# Fitting a nanobody to a helical site on a Halobacillus regulator

A phenylalanine on the face of a helix is the most distinctive residue of this site, on a post-transcriptional regulator from Halobacillus dabanensis. Around it lie a second phenylalanine, an isoleucine, and polar serines and glutamates.

Target sequence (possibly one domain of the protein): MDRNTLAYYLEDLWSKGFKLSDEDVQFIYFGKNSTNATEWKTIIALRMTLKIQKSFDPSFFISVLEYVSSPHIKQKRQAYEAIESRLSIAETTNH

Starting nanobody: DVQLVESGGGLVQPGGSLRLSCAASESIASVNFMAWYRQGPGEQRELVAVIDSSGKTLYADSVKGRFTISRDNAKNMVYLLMSNLRPEDTAVYYCNRGGPDPWGQGTQVTVSS

Modelled complex:
């Protein structure tokens, strides 16, 4: 993938039949800007949200995004591992 | 952990107004996101409004122009001013910071014609 931008990823999702509403897209950019997250961290948070929730869940997305936006997470592997660990904890204590 | 307590709900006529309050047990000055969610009968919880630490806001399309979220970091309060209420706004409203914190009891808003 020659571009690793959130905009390209969203276009790719659309081309594959994953239809995010304008409202969801606005929230994704709001979250990215508010956490000062990098493009790739935002993409991972979104990808994992869609994979796990099967839809865009704002509360789930914002929780994951804030978690992976930590500056000590520097590699994609670290981000995925951190998210998996957090999801295991959240699953056992879910409301 | 920060505890969040919602209040201000009640029964209101269509077109009416309510102000919801969210009291935090600890300082929210360093908390980036504060948000209101709602859950109607038989529905999933949905985002209503979010405000970040700089005061920027985002609203669900269904409430845009009618609801206003605000925060008072000095008082550890978050507010949702609701105006021009409609029956479809009937729900339990929850305040949450978008982190690992558990959901509170919420406050019931009922808009009945």
């Amino acid at each position: 993938m020659d571009r690793n931008t959130l905009a390209y990823y969203l276009e790719d999702l659309w081309s594959k039949g994953f239809k995010l509403s304008d409202e969801d897209v606005q929230f994704i950019y709001f979250g990215k800007n508010s956490t000062n997250a990098t493009e790739w961290k935002t993409i991972i948070a979104l990808r994992m949200t869609l994979k796990i929730q099967k839809s865009f869940d704002p509360s789930f997305f914002i929780s994951v995004l804030e978690y992976v936006s930590s500056p000590h997470i520097k590699q994609k592997r670290q981000a995925y591992e951190a998210i998996e660990s957090r999801l295991s904890i959240a699953e056992t204590t879910n409301h | 952990d920060v505890q969040l307590v919602e209040s201000g709900g009640g029964l209101v006529q269509p077109g009416g107004s309510l102000r919801l309050s969210c009291a935090a047990s600890e300082s929210i000055a360093s908390v980036n996101f504060m948000a209101w969610y709602r859950q109607g009968p038989g529905e999933q919880r949905e985002l209503v409004a979010v405000i970040d630490s700089s005061g920027k806001t985002l609203y669900a399309d269904s409430v845009k122009g009618r609801f206003t979220i605000s925060r008072d970091n000095a008082k550890n309060m978050v507010y949702l001013l609701m105006s021009n209420l409609r029956p479809e706004d009937t729900a339990v409203y929850y305040c949450n910071r978008g982190g690992p914190d558990p959901w509170g009891q919420g406050t019931q808003v009922t808009v009945s014609s």

All structures here, and every gain, loss or tie, were computed rather than measured. Residues are numbered sequentially along each chain, not by an antibody scheme. Each mutant carried one or two swaps in the nanobody and was compared with the incumbent, the best design up to that point.

## 1. N32→K + D52→M

With N32→K + D52→M, predicted affinity fell far below that of the starting design. N32 in CDR1 had hydrogen-bonded to the backbone of target S34, while D52 in CDR2 had hydrogen-bonded to that serine and rested against target F30. The mutant could not be placed reliably on the target, and the pairing left either swap open to blame.

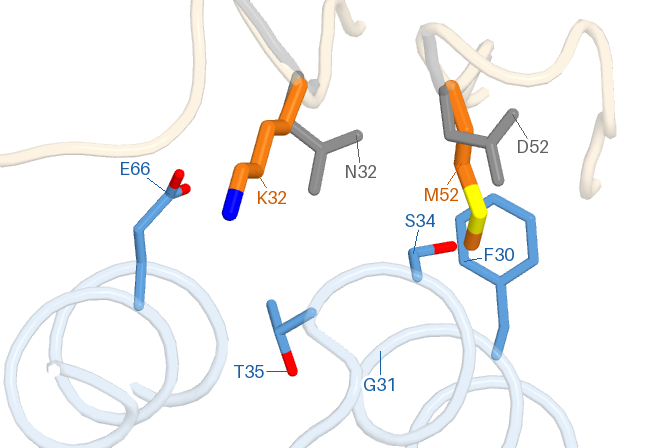
N32→K + D52→M laid onto the earlier pose, with old side chains gray, new ones orange, and target residues, including F30, S34 and E66, blue. Only one of the repeated predictions is pictured each time, with dashes for its possible hydrogen bonds; a bond that most other predictions lack is treated as absent in the text.

## 2. G98→V

Adding G98→V made no real difference to predicted binding. In CDR3, the glycine had only grazed target I62 and S63, whereas valine lay against target S59 and I62. Framework Y37 gained a hydrogen bond to target S59, but framework L47 lost touch with target P58, so gains and losses may have cancelled. The starting design remained the incumbent.

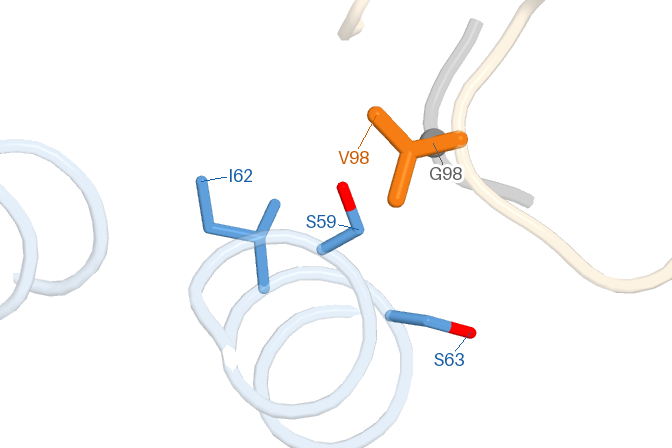
G98→V beside target S59, I62 and S63.

## 3. V50→W + L58→Y

With V50→W + L58→Y included, the binder was expected to underperform the incumbent. Both CDR2 positions kept their contacts with target F27 and F30. The tryptophan also reached target S59 and I62, and the tyrosine hydrogen-bonded to the backbone of target E23. These added contacts did not explain the loss, though the larger rings may have crowded the interface.

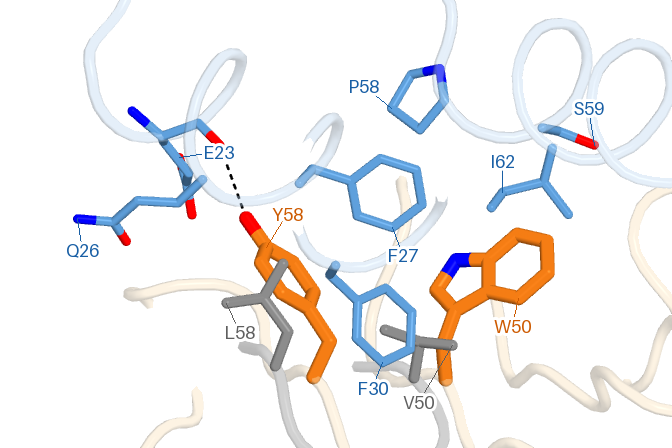
V50→W + L58→Y among target E23, F27, F30, S59 and I62.

## 4. K56→L + G98→D

The computed outcome of K56→L + G98→D was a large loss, with no dependable binding arrangement. K56 in CDR2 had only brushed target F30, and G98 had sat near target I62. Burying a carboxylate beside an isoleucine is generally costly, but the aspartate's effect could not be separated from the leucine's.

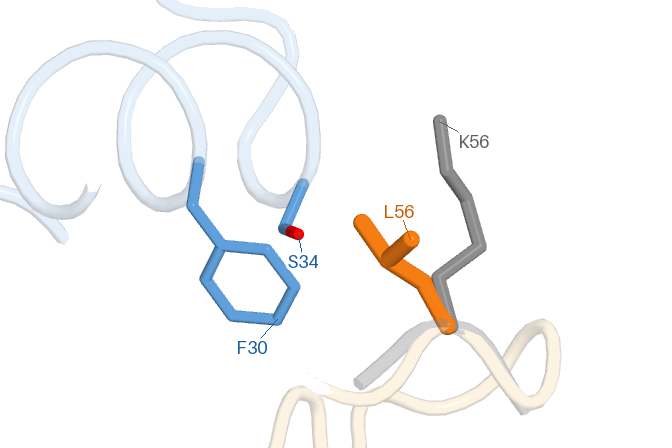
K56→L laid onto the earlier pose, near target F30 and S34.

## 5. F33→Q + K56→Y

Grafting F33→Q + K56→Y onto the incumbent greatly loosened its predicted grip, and no credible complex emerged. F33 in CDR1 had nestled among target F30, G31, S34, T35, I62 and E66. A flexible, polar glutamine probably replaced that flat ring poorly, although the swap at the peripheral K56 may have contributed.

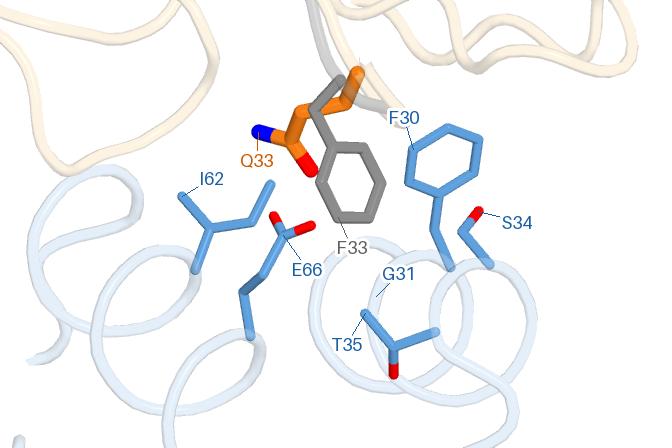
F33→Q laid onto the earlier pose, amid target F30, S34, T35, I62 and E66.

## 6. K56→P + G99→R

For the K56→P + G99→R mutant, predicted binding strength shrank sharply and the docking became uncertain. G99 in CDR3 had lain at the edge of target S63 and R86, so arginine may have met a like charge. Proline could equally have distorted CDR2.

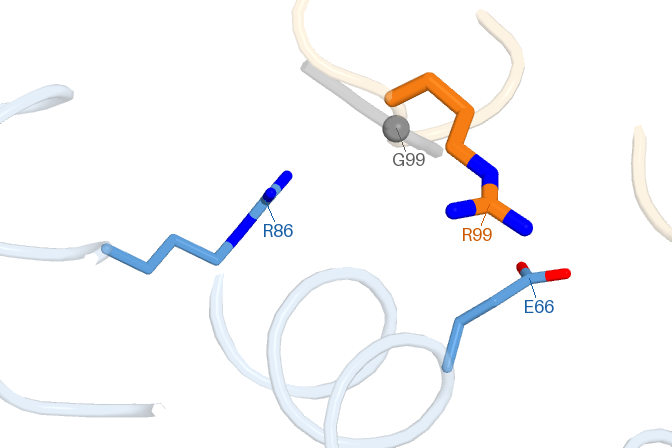
G99→R laid onto the earlier pose, near target E66 and R86.

## 7. D52→M

With D52→M alone, predicted affinity dropped steeply, and the model found no convincing placement. The aspartate had touched target F30 and hydrogen-bonded to target S34, a bond that the longer, nonpolar methionine was ill suited to replace. This swap was enough to account for mutant 1, leaving the effect of N32→K unresolved.

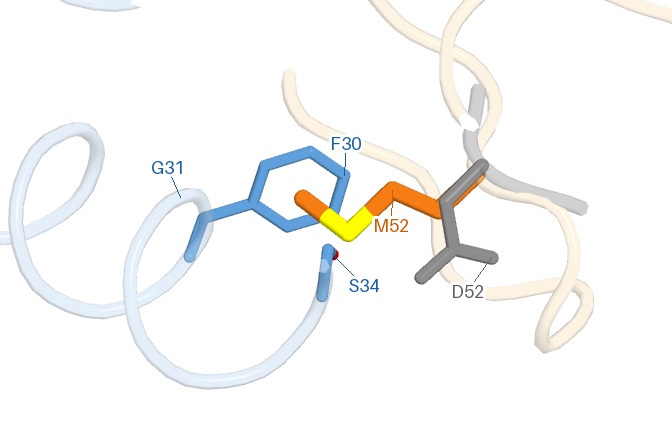
D52→M laid onto the earlier pose, beside target F30, G31 and S34.

## 8. Y59→F + G98→D

Adding Y59→F + G98→D was predicted to make binding much weaker, again without a trustworthy complex. The binder's Y59, in CDR2, had only skimmed target E23, and phenylalanine removed just its hydroxyl. Suspicion fell more on the aspartate near target I62, shared with mutant 4, though it was never tested alone.

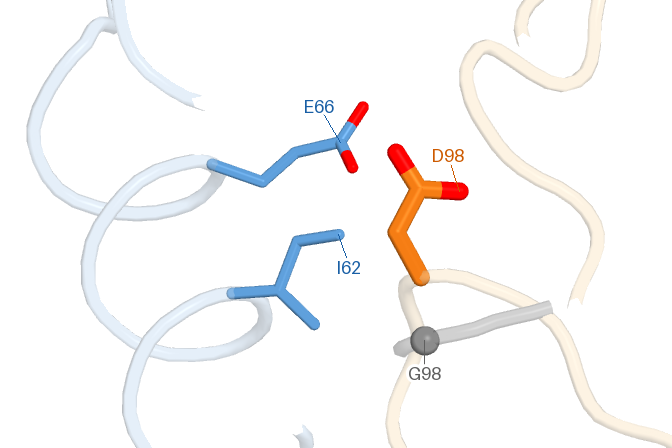
G98→D laid onto the earlier pose, near target I62 and E66.

## 9. T57→P + G98→V

With T57→P + G98→V included, the binder was expected to outbind the incumbent. Valine filled the space against target S59, I62 and S63, while the CDR2 proline, like the threonine before it, hardly met target F30. Framework Y37 and K64 gained hydrogen bonds to target S59 and Q26 respectively, and N32 lost its bond to target S34.

Since valine alone had tied, proline apparently mattered, perhaps by stiffening CDR2, but it may have needed the valine. Both swaps were carried forward.

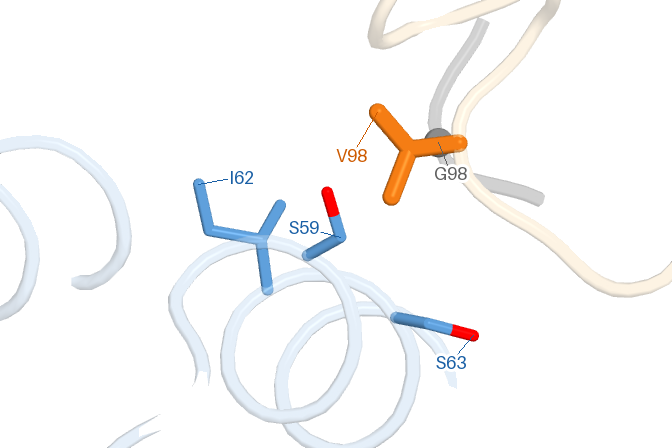
G98→V against target S59, I62 and S63.

## 10. F33→Y

The outcome of F33→Y for predicted engagement was a severe loss, leaving the binder without a well-defined position. The phenylalanine had been enclosed by target F30, S34, T35, I62 and E66. Tyrosine added only a hydroxyl, which suggested that this niche had no room or no bonding partner for it.

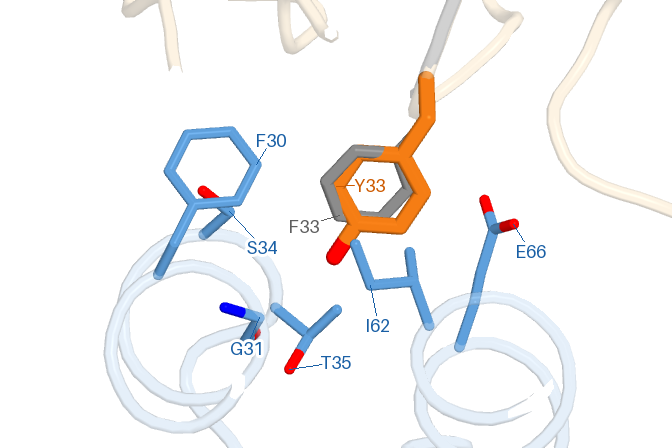
F33→Y laid onto the earlier pose, amid target F30, S34, T35, I62 and E66.

## 11. N32→K

Grafting N32→K onto the incumbent improved its modelled grip. The asparagine had by now kept only a faint contact with target E66. With lysine, the hydrogen bond to the backbone of target S34 returned, and the long side chain lay against target E66, where opposite charges plausibly helped. The swap was kept, showing that a member of a losing pair can deserve a separate test.

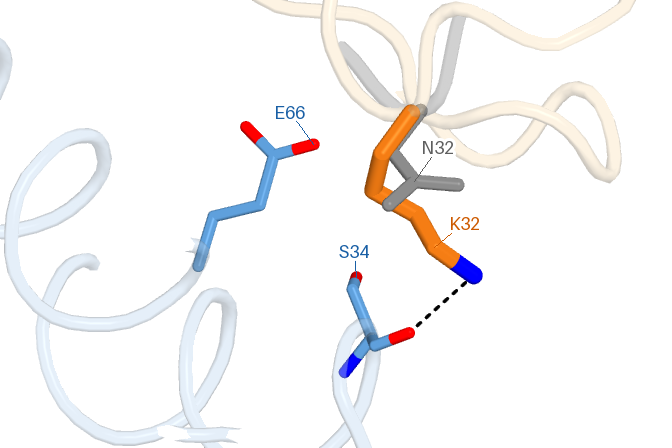
N32→K beside target S34 and E66.

## 12. K32→E + Y59→I

For the K32→E + Y59→I mutant, computed binding strength shrank greatly. Glutamate lost the lysine's hydrogen bond to target S34 and drew back from target E66, consistent with charge repulsion. Isoleucine gave up the tyrosine's light contacts with target E23 and F27, and L47 slipped off target P58. Either swap could have contributed.

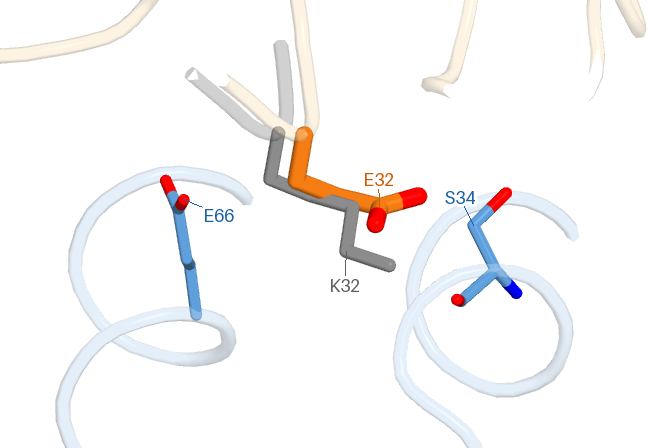
K32→E beside target S34 and E66.

## 13. F33→I + G99→L

With F33→I + G99→L, predicted affinity lay far below the incumbent's. Isoleucine retained target F30, S34 and I62 but no longer reached T35 or E66, as though too small for the niche. Leucine, much like the glycine it replaced, made only glancing contacts, here with target S63, E66 and R86. The lost ring was the likelier cause.

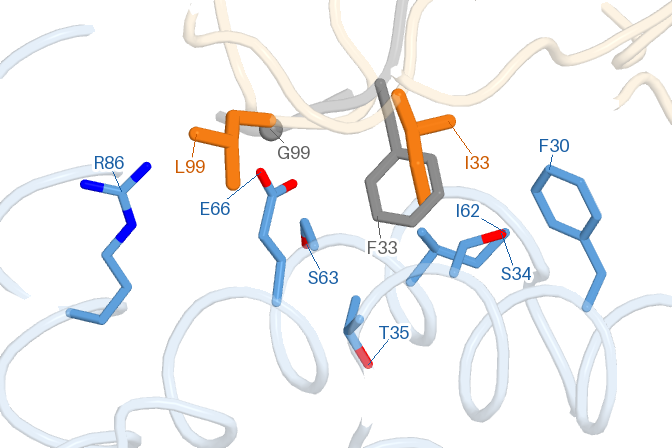
F33→I + G99→L among target F30, T35, I62, S63, E66 and R86.

## 14. F33→Y + P100→R

Adding F33→Y + P100→R was expected to weaken binding drastically, and no reliable arrangement was found. In the incumbent, the backbone of P100 in CDR3 had hydrogen-bonded to target N94. Tyrosine alone had already been disruptive in F33's niche, so little could be learned about the arginine.

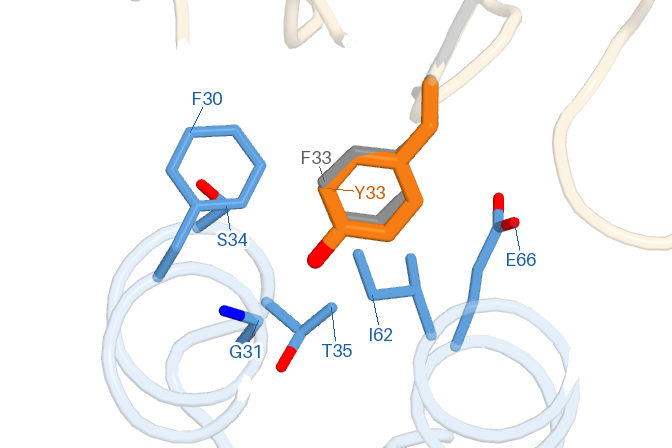
F33→Y laid onto the earlier pose, surrounded by target F30, S34, T35, I62 and E66.

## 15. G99→L + D101→N

With G99→L + D101→N included, the binder was predicted to outbind the incumbent. This time leucine settled against target S63 and E66. The aspartate in CDR3 had grazed target N94, whereas asparagine made no lasting contact. V50 gained contact with target F27, and V98 traded its contact with target S59 for a backbone hydrogen bond to target S63.

Leucine offered the visible explanation, but removing a negative charge may also have helped. Both swaps joined the incumbent.

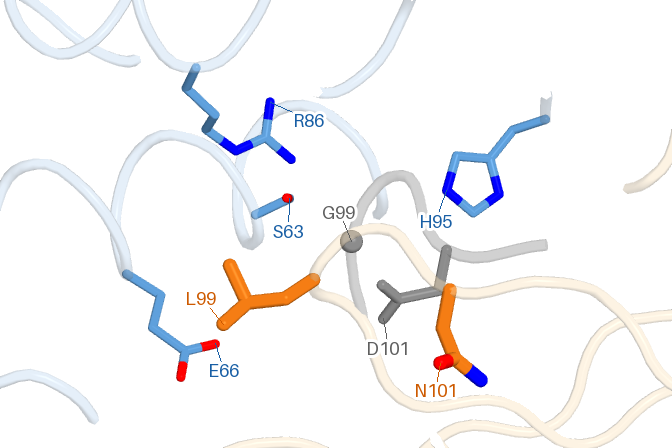
G99→L + D101→N near target S63, E66, R86 and H95.

## 16. D52→E + Y59→W

The computed outcome of D52→E + Y59→W was a heavy loss, with no settled binding mode. Glutamate kept the charge but added length, which may have spoiled the hydrogen bond to target S34. That would fit the methionine result, although tryptophan also added bulk where tyrosine had merely brushed target E23 and F27.

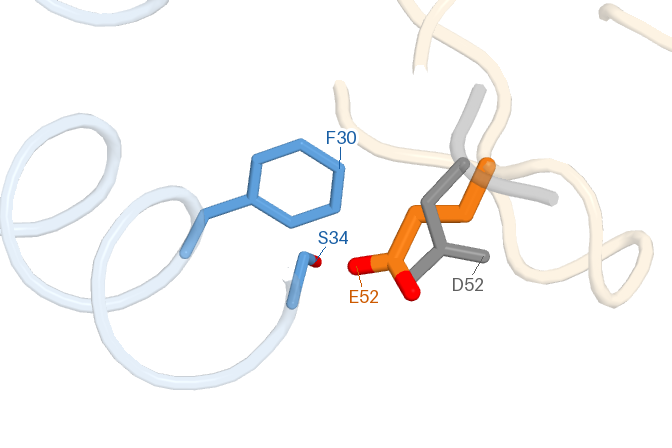
D52→E laid onto the earlier pose, beside target F30 and S34.

## 17. Y59→K + L99→V

Grafting Y59→K + L99→V onto the incumbent loosened its predicted grip considerably. Lysine lost the tyrosine's marginal contacts, and valine scarcely reached target S63 and E66, where leucine had rested. Y37 and V98 lost packing against target S59 and S63 respectively, although K56 gained contact with target F30. Valine may have been too short, but the lysine could have shared the blame.

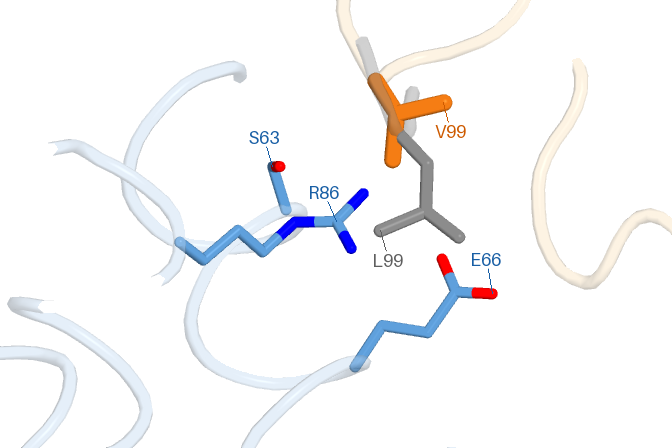
L99→V near target S63, E66 and R86.

## 18. P57→A + V98→A

For the P57→A + V98→A mutant, predicted binding strength declined. Position 57 stayed at the fringe of target F30. Alanine at 98 still touched target S63 but lost the backbone hydrogen bond to it and the contact with target I62, while L47 lost target P58. Reduced filling and a more flexible CDR2 were both plausible causes.

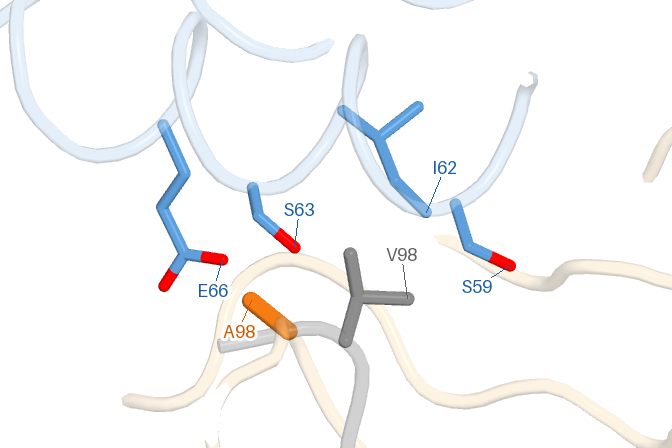
V98→A beside target S59, I62, S63 and E66.

## 19. L58→I

With L58→I, predicted affinity roughly matched the incumbent's. Isoleucine kept target F27 and F30 but lost Q26, and Y37 and K64 lost their hydrogen bonds. In apparent compensation, V98 reached target E66 and L99 reached target Y67. The incumbent kept its leucine.

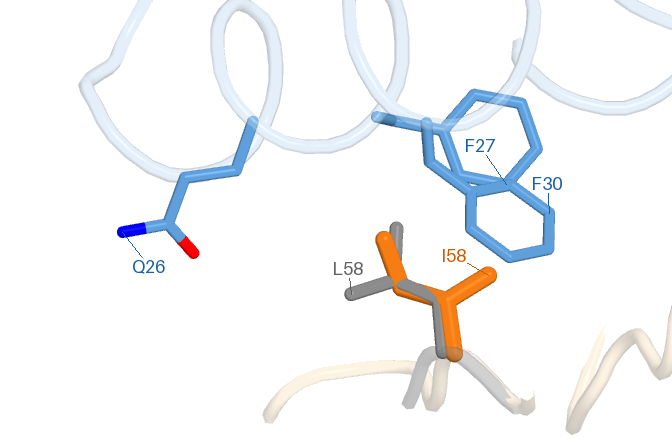
L58→I against target Q26, F27 and F30.

## The best design

Mutant 15 finished as the best design, carrying N32→K + T57→P + G98→V + G99→L + D101→N. It was predicted to bind far better than the starting nanobody, with a confidently modelled interface.

Final nanobody: DVQLVESGGGLVQPGGSLRLSCAASESIASVKFMAWYRQGPGEQRELVAVIDSSGKPLYADSVKGRFTISRDNAKNMVYLLMSNLRPEDTAVYYCNRVLPNPWGQGTQVTVSS

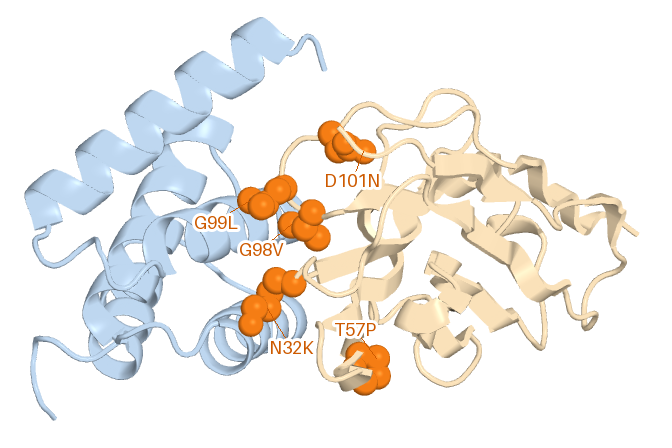
The final complex, with the target pale blue, the binder pale orange, and side chains that differ from the start as orange spheres.

## What this target wants

The predictions favored keeping the binder's F33 in the niche formed by target F30, S34, T35 and I62, and D52 as a short hydrogen-bonding partner for target S34. At binder position 32, they favored lysine beside target E66.

Over target F27 and F30, they favored the binder's aliphatic L47, V50 and L58, with isoleucine tolerated at 58. In CDR3, V98 against target I62 and S63, and L99 against target S63 and E66, did well in the company of P57 and N101. The framework also contributed, with Y37, D61 and K64 hydrogen-bonding to target S59, E23 and Q26 respectively.

The clearest things to avoid were tyrosine at binder position 33 and methionine at 52. On the weaker evidence of paired swaps, the predictions also disfavored other replacements at those positions, acidic residues at 32 or 98, large aromatics together at 50 and 58, arginine at 99, and shorter side chains in place of V98 or L99. Every mutant that altered the binder's K56 or Y59 also lost predicted affinity, though neither position was ever changed alone.